Mutations in a minibinder directed at a PTS subunit IIA

Target, PTS lactose/cellobiose transporter subunit IIA from Fusobacteriota (possibly one domain): MAKYTKDELIEGFMPIIAMAGTAKSIALEALRTKDKSGLKEAKELLLQAHGVHHQYVTAECEDDDNVVVELNLIIAHAEDQYMSAETIISLVEILLDVL

Starting binder: MNKYQRRYAEFEAVMIPVLLENPDDPSDEVISAPGRARMELDIELLLEALRDVASGDGAEENQ

Co-folded model of the target and the binder:
Amino acid sequence: MAKYTKDELIEGFMPIIAMAGTAKSIALEALRTKDKSGLKEAKELLLQAHGVHHQYVTAECEDDDNVVVELNLIIAHAEDQYMSAETIISLVEILLDVL
Amino acid sequence: MNKYQRRYAEFEAVMIPVLLENPDDPSDEVISAPGRARMELDIELLLEALRDVASGDGAEENQ
């Protein structure tokens, strides 16, 4: 039996979408202004989102007999936004070092 | 809210309701289009930021 219901997973992943979008926006502003100080805030927000993501993913995947991850499009979207934010922060960090 | 956050918020205001209303819909509009649209927005905003850095906003004043 899955540890979380489908509705609970959707509600748990929704904040990840918001945190990822905010992290990306902070990183892009840091790039635009050539000010690395904003990247710390963006990284901290993504760590918070990672903690939320880890909480739900770990609970659903720790037991092979009970690992039934019922993915839906909201969860997939949250994953996409989380990974997108990691990529953008990494790119901005490198760009600020060479610009 | 900076301008990038507004753009992402506008994108999510359209996408989240669609995804919630069609959680299992296999159509291209629900499965593939959000991923493409998200990637396009990410690239667009990154390029906008890079253009601002490169030009310094108005550094290329041509009249």

The site was largely helical. Target Met14, Ile17, Leu73 and Ile74 formed one nonpolar patch and Leu28, Leu31, Ile88, Leu91 and Leu95 another, with polar Lys24, His77, Asp80, Gln81 and Ser84 between them. The binder presented two helices and their connecting loop. All structures and effects on binding were predicted computationally, not measured. Mutations always refer to the binder, and each round was compared with the baseline, the best design up to that point.

Round 1 combined p.Tyr8Trp, p.Pro34Met, p.Leu46Phe and p.Val53Ile, which were predicted to stabilize the complex and entered the baseline. In helix 2, Leu46 had touched only target Leu28, whereas the larger phenylalanine also reached Leu31, Ile88, Leu91 and Leu95. Met34 added contacts with target Ala76 and His77, Trp8 exchanged target Leu28 for Gln81, and Ile53 gained no partner. Greater nonpolar burial plausibly helped, although no mutation was tested alone.

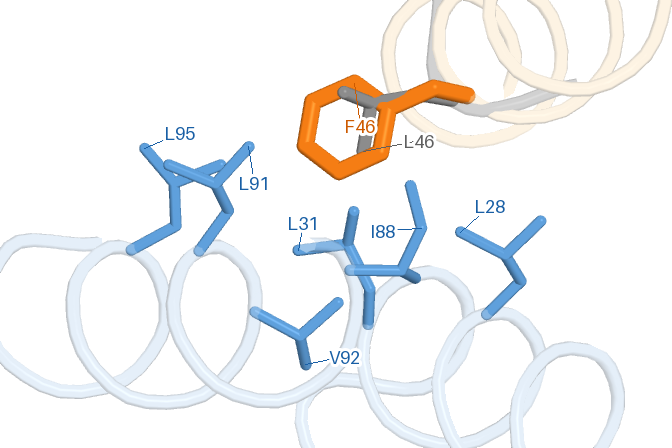
The p.Leu46Phe site with target Leu28, Leu31, Ile88, Leu91 and Leu95 (old side chain gray, new orange, target blue). Each close-up shows one of several predicted models, with close polar atoms joined by dashes; the discussion ignores those that don't recur across predictions.

Round 2, p.Trp8Arg with p.Asp57Glu, left the binder less likely to bind, by the model. Arg8 lost the tryptophan's contact with target Gln81 and set a positive charge beside Lys24, probably causing repulsion. Glu57, although still acidic, lost the salt bridge to target Lys34.

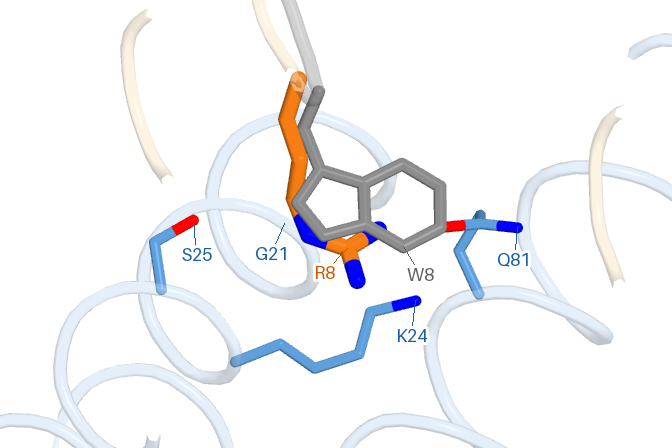
The p.Trp8Arg site with target Gly21, Lys24 and Gln81.

In round 3, p.Tyr4Glu, p.Phe46Val and p.Ala49Gly were predicted to destabilize the complex greatly. No reliable binding arrangement emerged. All three shrank side chains that had rested on target Leu28 or Leu31, which may have left that patch poorly covered.

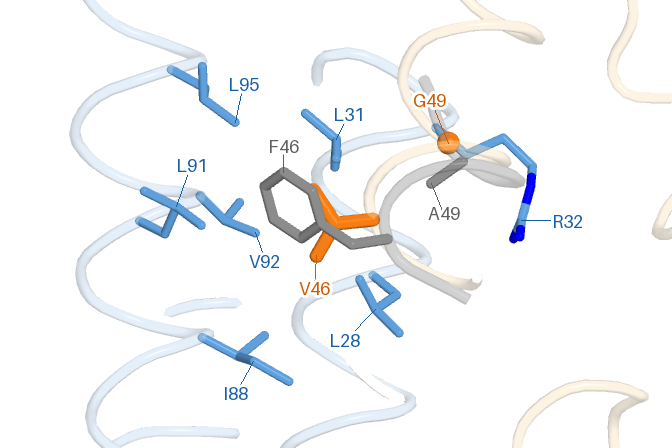
The p.Phe46Val and p.Ala49Gly sites with target Leu28, Leu31 and Leu91.

Round 4 introduced p.Lys3Phe, p.Glu12Ile, p.Leu19His and p.Asp52Ser, making binding much less likely, by the model. The variant could not be placed with confidence. Isoleucine could not reproduce the hydrogen bonds from Glu12 to target His77 and Gln81, and histidine probably suited target Leu73 and Ile74 less well than leucine had.

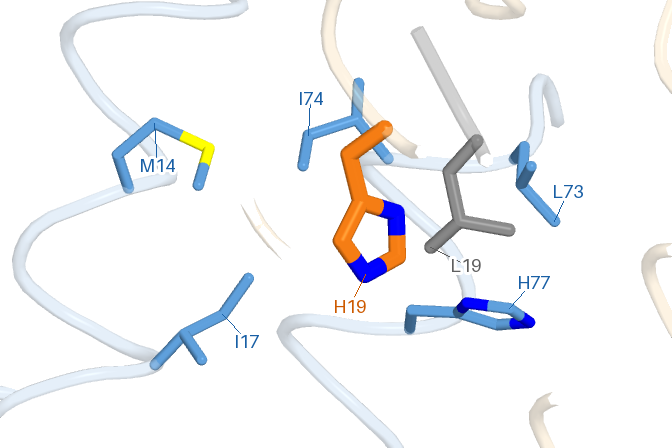
The p.Leu19His site with target Leu73, Ile74 and His77.

A large destabilization was predicted for p.Leu20His, p.Asp24Gln, p.Arg38Tyr and p.Ala49Ser in round 5. Leu20 had packed against target Ile10 and Ile74, but histidine only grazed the surface. Tyr38 gave up a salt bridge with target Asp80 and lay against His77 and Gln81. New hydrogen bonds from Ser49 to the target backbone apparently did not compensate.

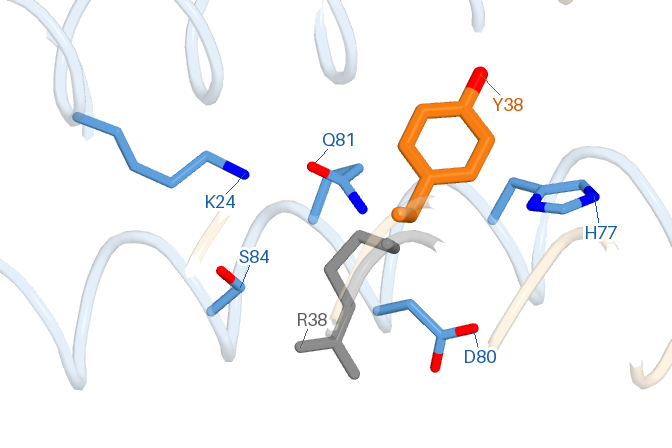
The p.Arg38Tyr site with target His77, Asp80 and Gln81.

With p.Val30Met, p.Ile31Lys, p.Met34Phe and p.Asp42Asn, round 6 left predicted stability essentially unchanged, and the baseline was retained. Asn42 replaced the salt bridge to target Lys24 with a hydrogen bond and lost the bond to Ser84. Phe34 lay on target Leu73 instead of Ala76 and His77. New contacts, including Arg38 with target His77, may have offset the losses.

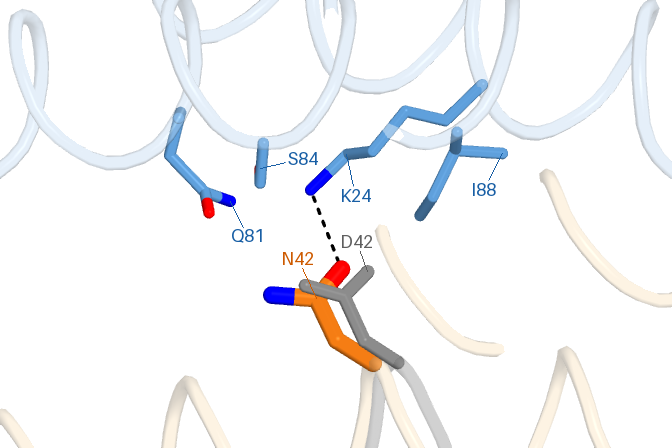
The p.Asp42Asn site with target Lys24 and Ser84.

Round 7 paired p.Glu12Arg with p.Ala49Ser, and the variant was less likely to bind, by the model. Arg12 kept contact with target Ile17 but lost the hydrogen bonds to His77 and Gln81, suggesting that this spot favored an acceptor such as glutamate. Ser49 again bonded to the backbone of target Leu28 and Arg32.

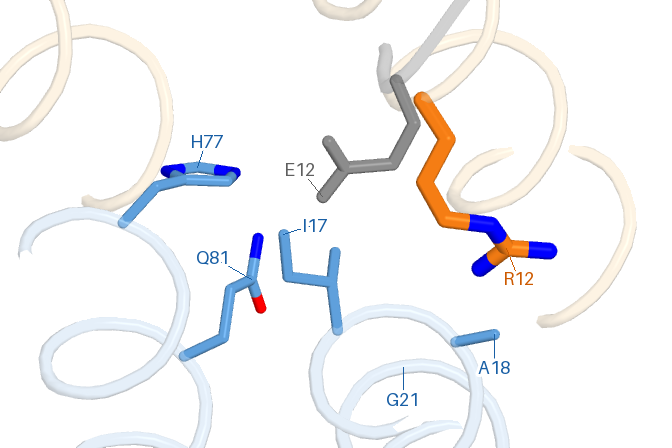
The p.Glu12Arg site with target Ile17, His77 and Gln81.

The round 8 mutations, p.Tyr4Leu, p.Trp8Thr, p.Gly35Tyr and p.Leu50Tyr, were predicted to destabilize the complex severely. Without a dependable structure, the cause remained uncertain. Helix 1 had lost two broad rings, Tyr4 from target Ser25, Leu28 and Glu29, and Trp8 from target Lys24 and Gln81.

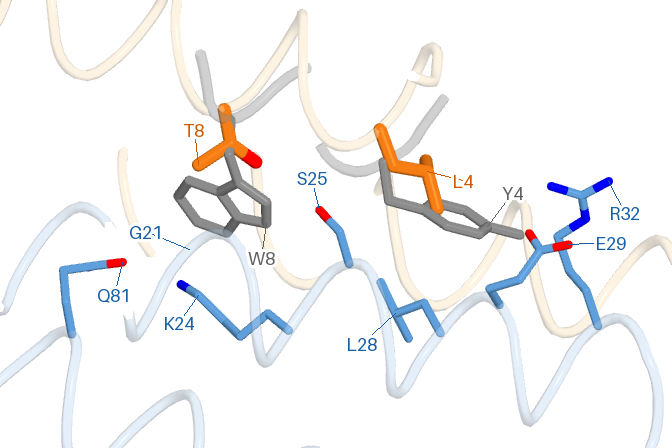
The p.Tyr4Leu and p.Trp8Thr sites with target Lys24, Ser25, Leu28 and Glu29.

In round 9, p.Phe11Glu, p.Glu12Arg, p.Leu20Phe and p.Phe46Pro made the design far less likely to bind, by the model. No trustworthy complex was obtained. Besides removing Glu12, the set replaced the ring covering the target's Leu28 patch with proline, which lacks a backbone amide hydrogen and may have distorted helix 2.

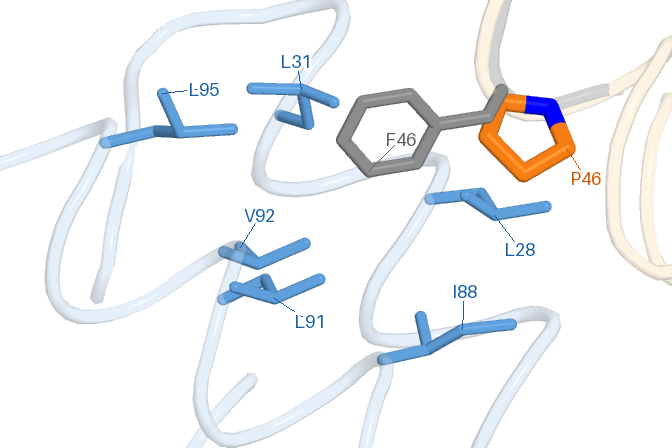
The p.Phe46Pro site with target Leu28, Leu31, Ile88 and Leu95.

Round 10 brought p.Asn2Ser, p.Asn22Ser, p.Met34Leu and p.Gly35Pro, with a large predicted loss of stability. Ser2 lacked the asparagine's hydrogen bond to the backbone of target Ser25, and Leu34 no longer packed against target Ala76 and His77. Pro35 made no steady contact and may have strained helix 2.

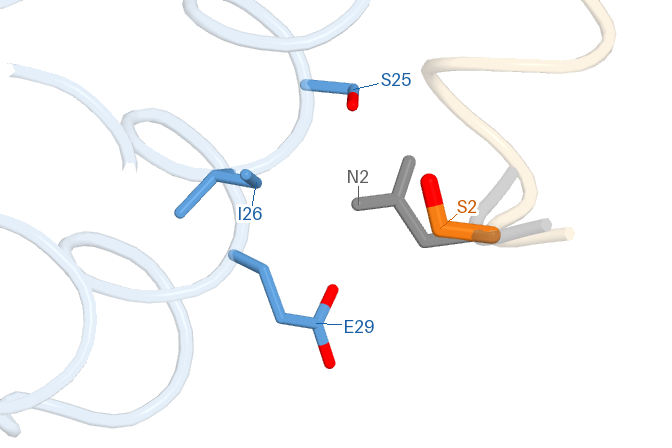
The p.Asn2Ser site with target Ser25 and Glu29.

For round 11, p.Lys3Met, p.Asp24Gln, p.Asp42Asn and p.Phe46Leu were predicted to destabilize the complex. Leu46 again reached only target Leu28, and Asn42 again lost the salt bridge to target Lys24. Since Asn42 had been tolerated in round 6, the smaller side chain at 46 was the likelier cause. Removing like charges near target Arg32 and Glu70 did not make up the difference.

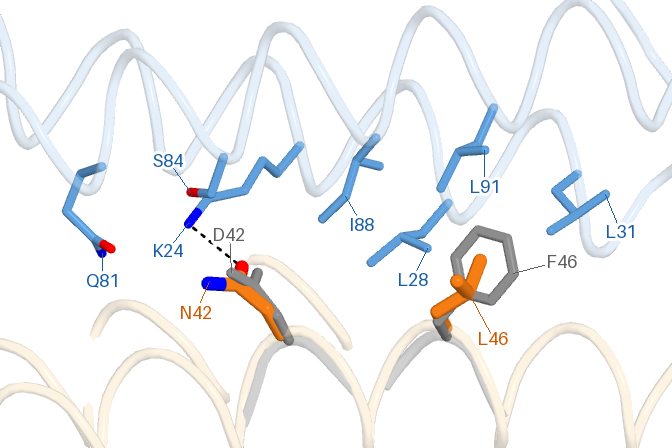
The p.Phe46Leu and p.Asp42Asn sites with target Lys24, Leu28 and Leu31.

Round 12 applied p.Asn2Ser, p.Gln5Glu and p.Pro26Asn; the variant was more likely to bind, by the model, and became the baseline. In the loop, Pro26 had packed on target Leu73, whereas Asn26 hydrogen-bonded to the backbone of target Leu71, perhaps steadying the loop. Glu5 preserved the bonds to target Thr22 and Ser25. Ser2 made little contact, and its presence here suggested that it was not the main liability in round 10.

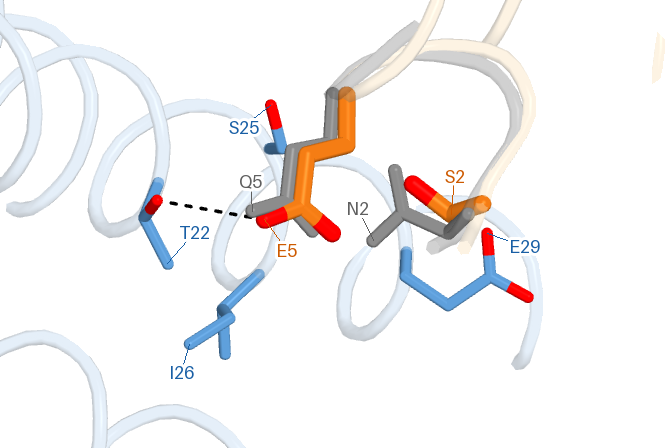
The p.Gln5Glu and p.Asn2Ser sites with target Thr22, Ser25 and Glu29.

Destabilization was predicted in round 13 for p.Glu5Lys, p.Pro23Leu and p.Asn26Gln. Lys5 lost the hydrogen bond to target Thr22, while Gln26 kept that to Leu71. Leu23 touched more target residues than proline, but its backbone bond to target Leu73 disappeared, as did the salt bridge from Asp24 to target Lys6. Proline's rigidity may have positioned the loop for both.

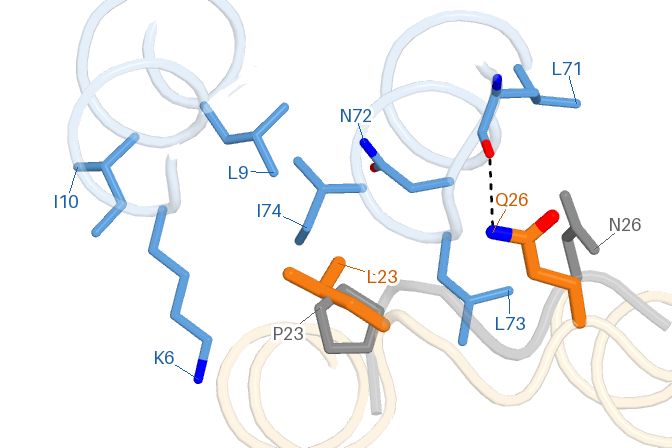
The p.Pro23Leu and p.Asn26Gln sites with target Lys6, Leu71 and Leu73.

Round 14, comprising p.Ile16Val, p.Leu19Ala, p.Met34Pro and p.Arg38Ser, made binding much less likely, by the model. Every side chain became smaller. Val16 lost target Ile17, Ala19 lost His77, Pro34 lost Ala76, and Ser38 lost Asp80 and Ser84 while bonding to Gln81. Packing around target His77 had probably become too sparse.

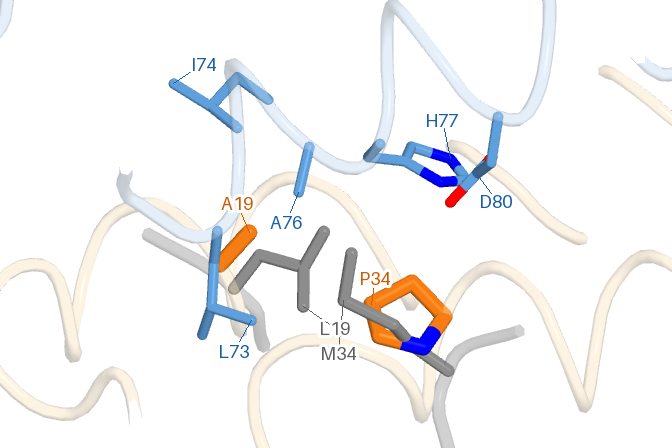
The p.Met34Pro and p.Leu19Ala sites with target Leu73, Ala76 and His77.

Together, p.Glu12Lys, p.Met15Arg, p.Asn26Ser and p.Leu50Glu were predicted to destabilize the complex sharply in round 15. The binder's placement was unreliable. Two positive side chains had replaced residues that hydrogen-bonded to or packed against target His77, and a carboxylate had been introduced at a position bordering target Leu31 and Leu95. Either change could have been costly.

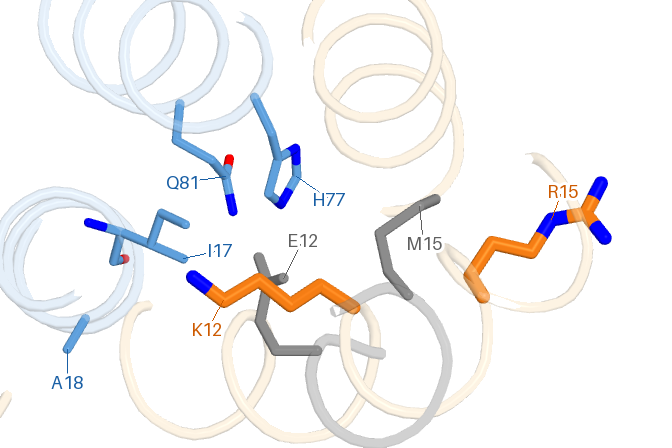
The p.Glu12Lys and p.Met15Arg sites with target Ile17, His77 and Gln81, the variant laid onto the earlier design's pose.

In round 16, p.Ser2Thr and p.Gly35Arg were predicted to stabilize the complex and were carried forward. Gly35 had scarcely reached target Asp80, whereas arginine packed against it and formed a salt bridge. Thr2, like serine, only brushed target Ser25 and Glu29, so the charge pair was the more plausible source of the gain.

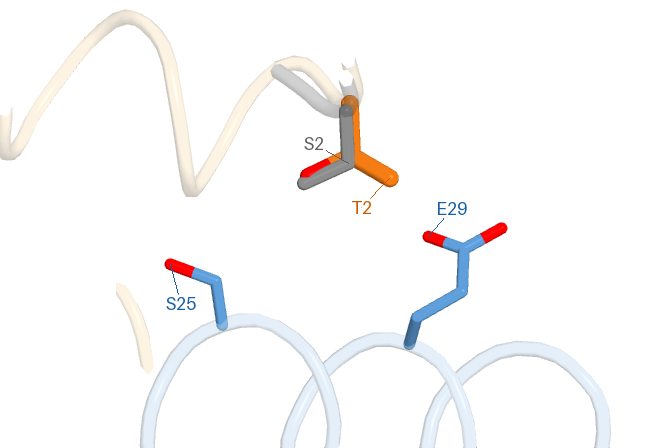
The p.Ser2Thr site with target Ser25 and Glu29.

After p.Leu45Phe and p.Ile53Asp in round 17, the design was less likely to bind, by the model. Phe45 packed more closely on target Leu28, but Asp53 gave up isoleucine's contact with target Leu31. Its salt bridge to target Lys34 came with the loss of the one from Asp57, so nonpolar packing was apparently sacrificed for no additional charge pair.

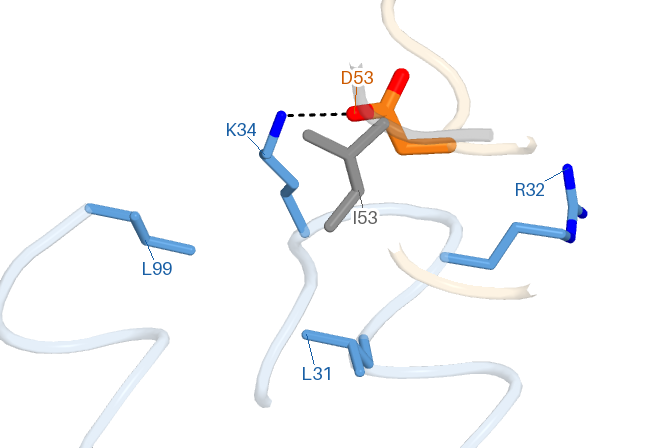
The p.Ile53Asp site with target Leu31, Arg32 and Lys34.

The best design was that of round 16, which had a confidently modelled interface and was far more likely to bind than the start, by the model. It differed from the start by p.Asn2Thr, p.Gln5Glu, p.Tyr8Trp, p.Pro26Asn, p.Pro34Met, p.Gly35Arg, p.Leu46Phe and p.Val53Ile.

Final binder: MTKYERRWAEFEAVMIPVLLENPDDNSDEVISAMRRARMELDIELFLEALRDIASGDGAEENQ

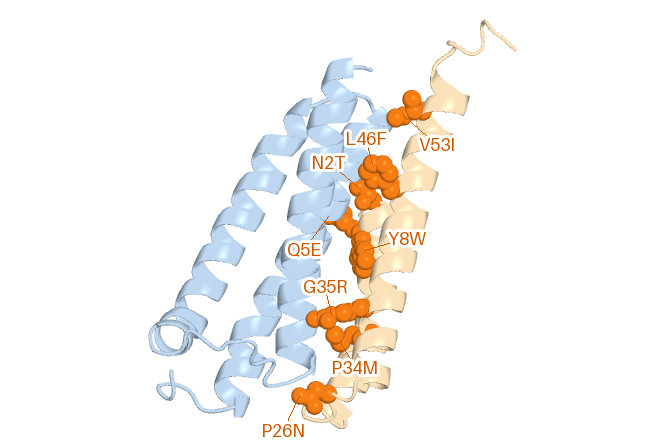
The final complex, with the target pale blue, the binder pale orange and side chains that differ from the start as orange spheres.

Although grouped mutations left individual contributions uncertain, the predictions favored covering both nonpolar patches. Phe46, Ala49 and Ile53 served the one around target Leu28 and Leu31, with aromatic Tyr4 and Trp8 alongside, while aliphatic residues at binder positions 16, 19 and 20 served the one around target Ile17 and Ile74. Among polar contacts, they favored Glu12 for target His77 and Gln81, Arg35 for target Asp80, and aspartates at 24 and 57 for target Lys6 and Lys34, with Pro23 and Asn26 in the loop. Binder position 42 tolerated asparagine in one combination. The predictions disfavored smaller side chains at 46, positive charge at 8 or 12, polar replacements on the nonpolar patches, and prolines at 34, 35 or 46 in helix 2.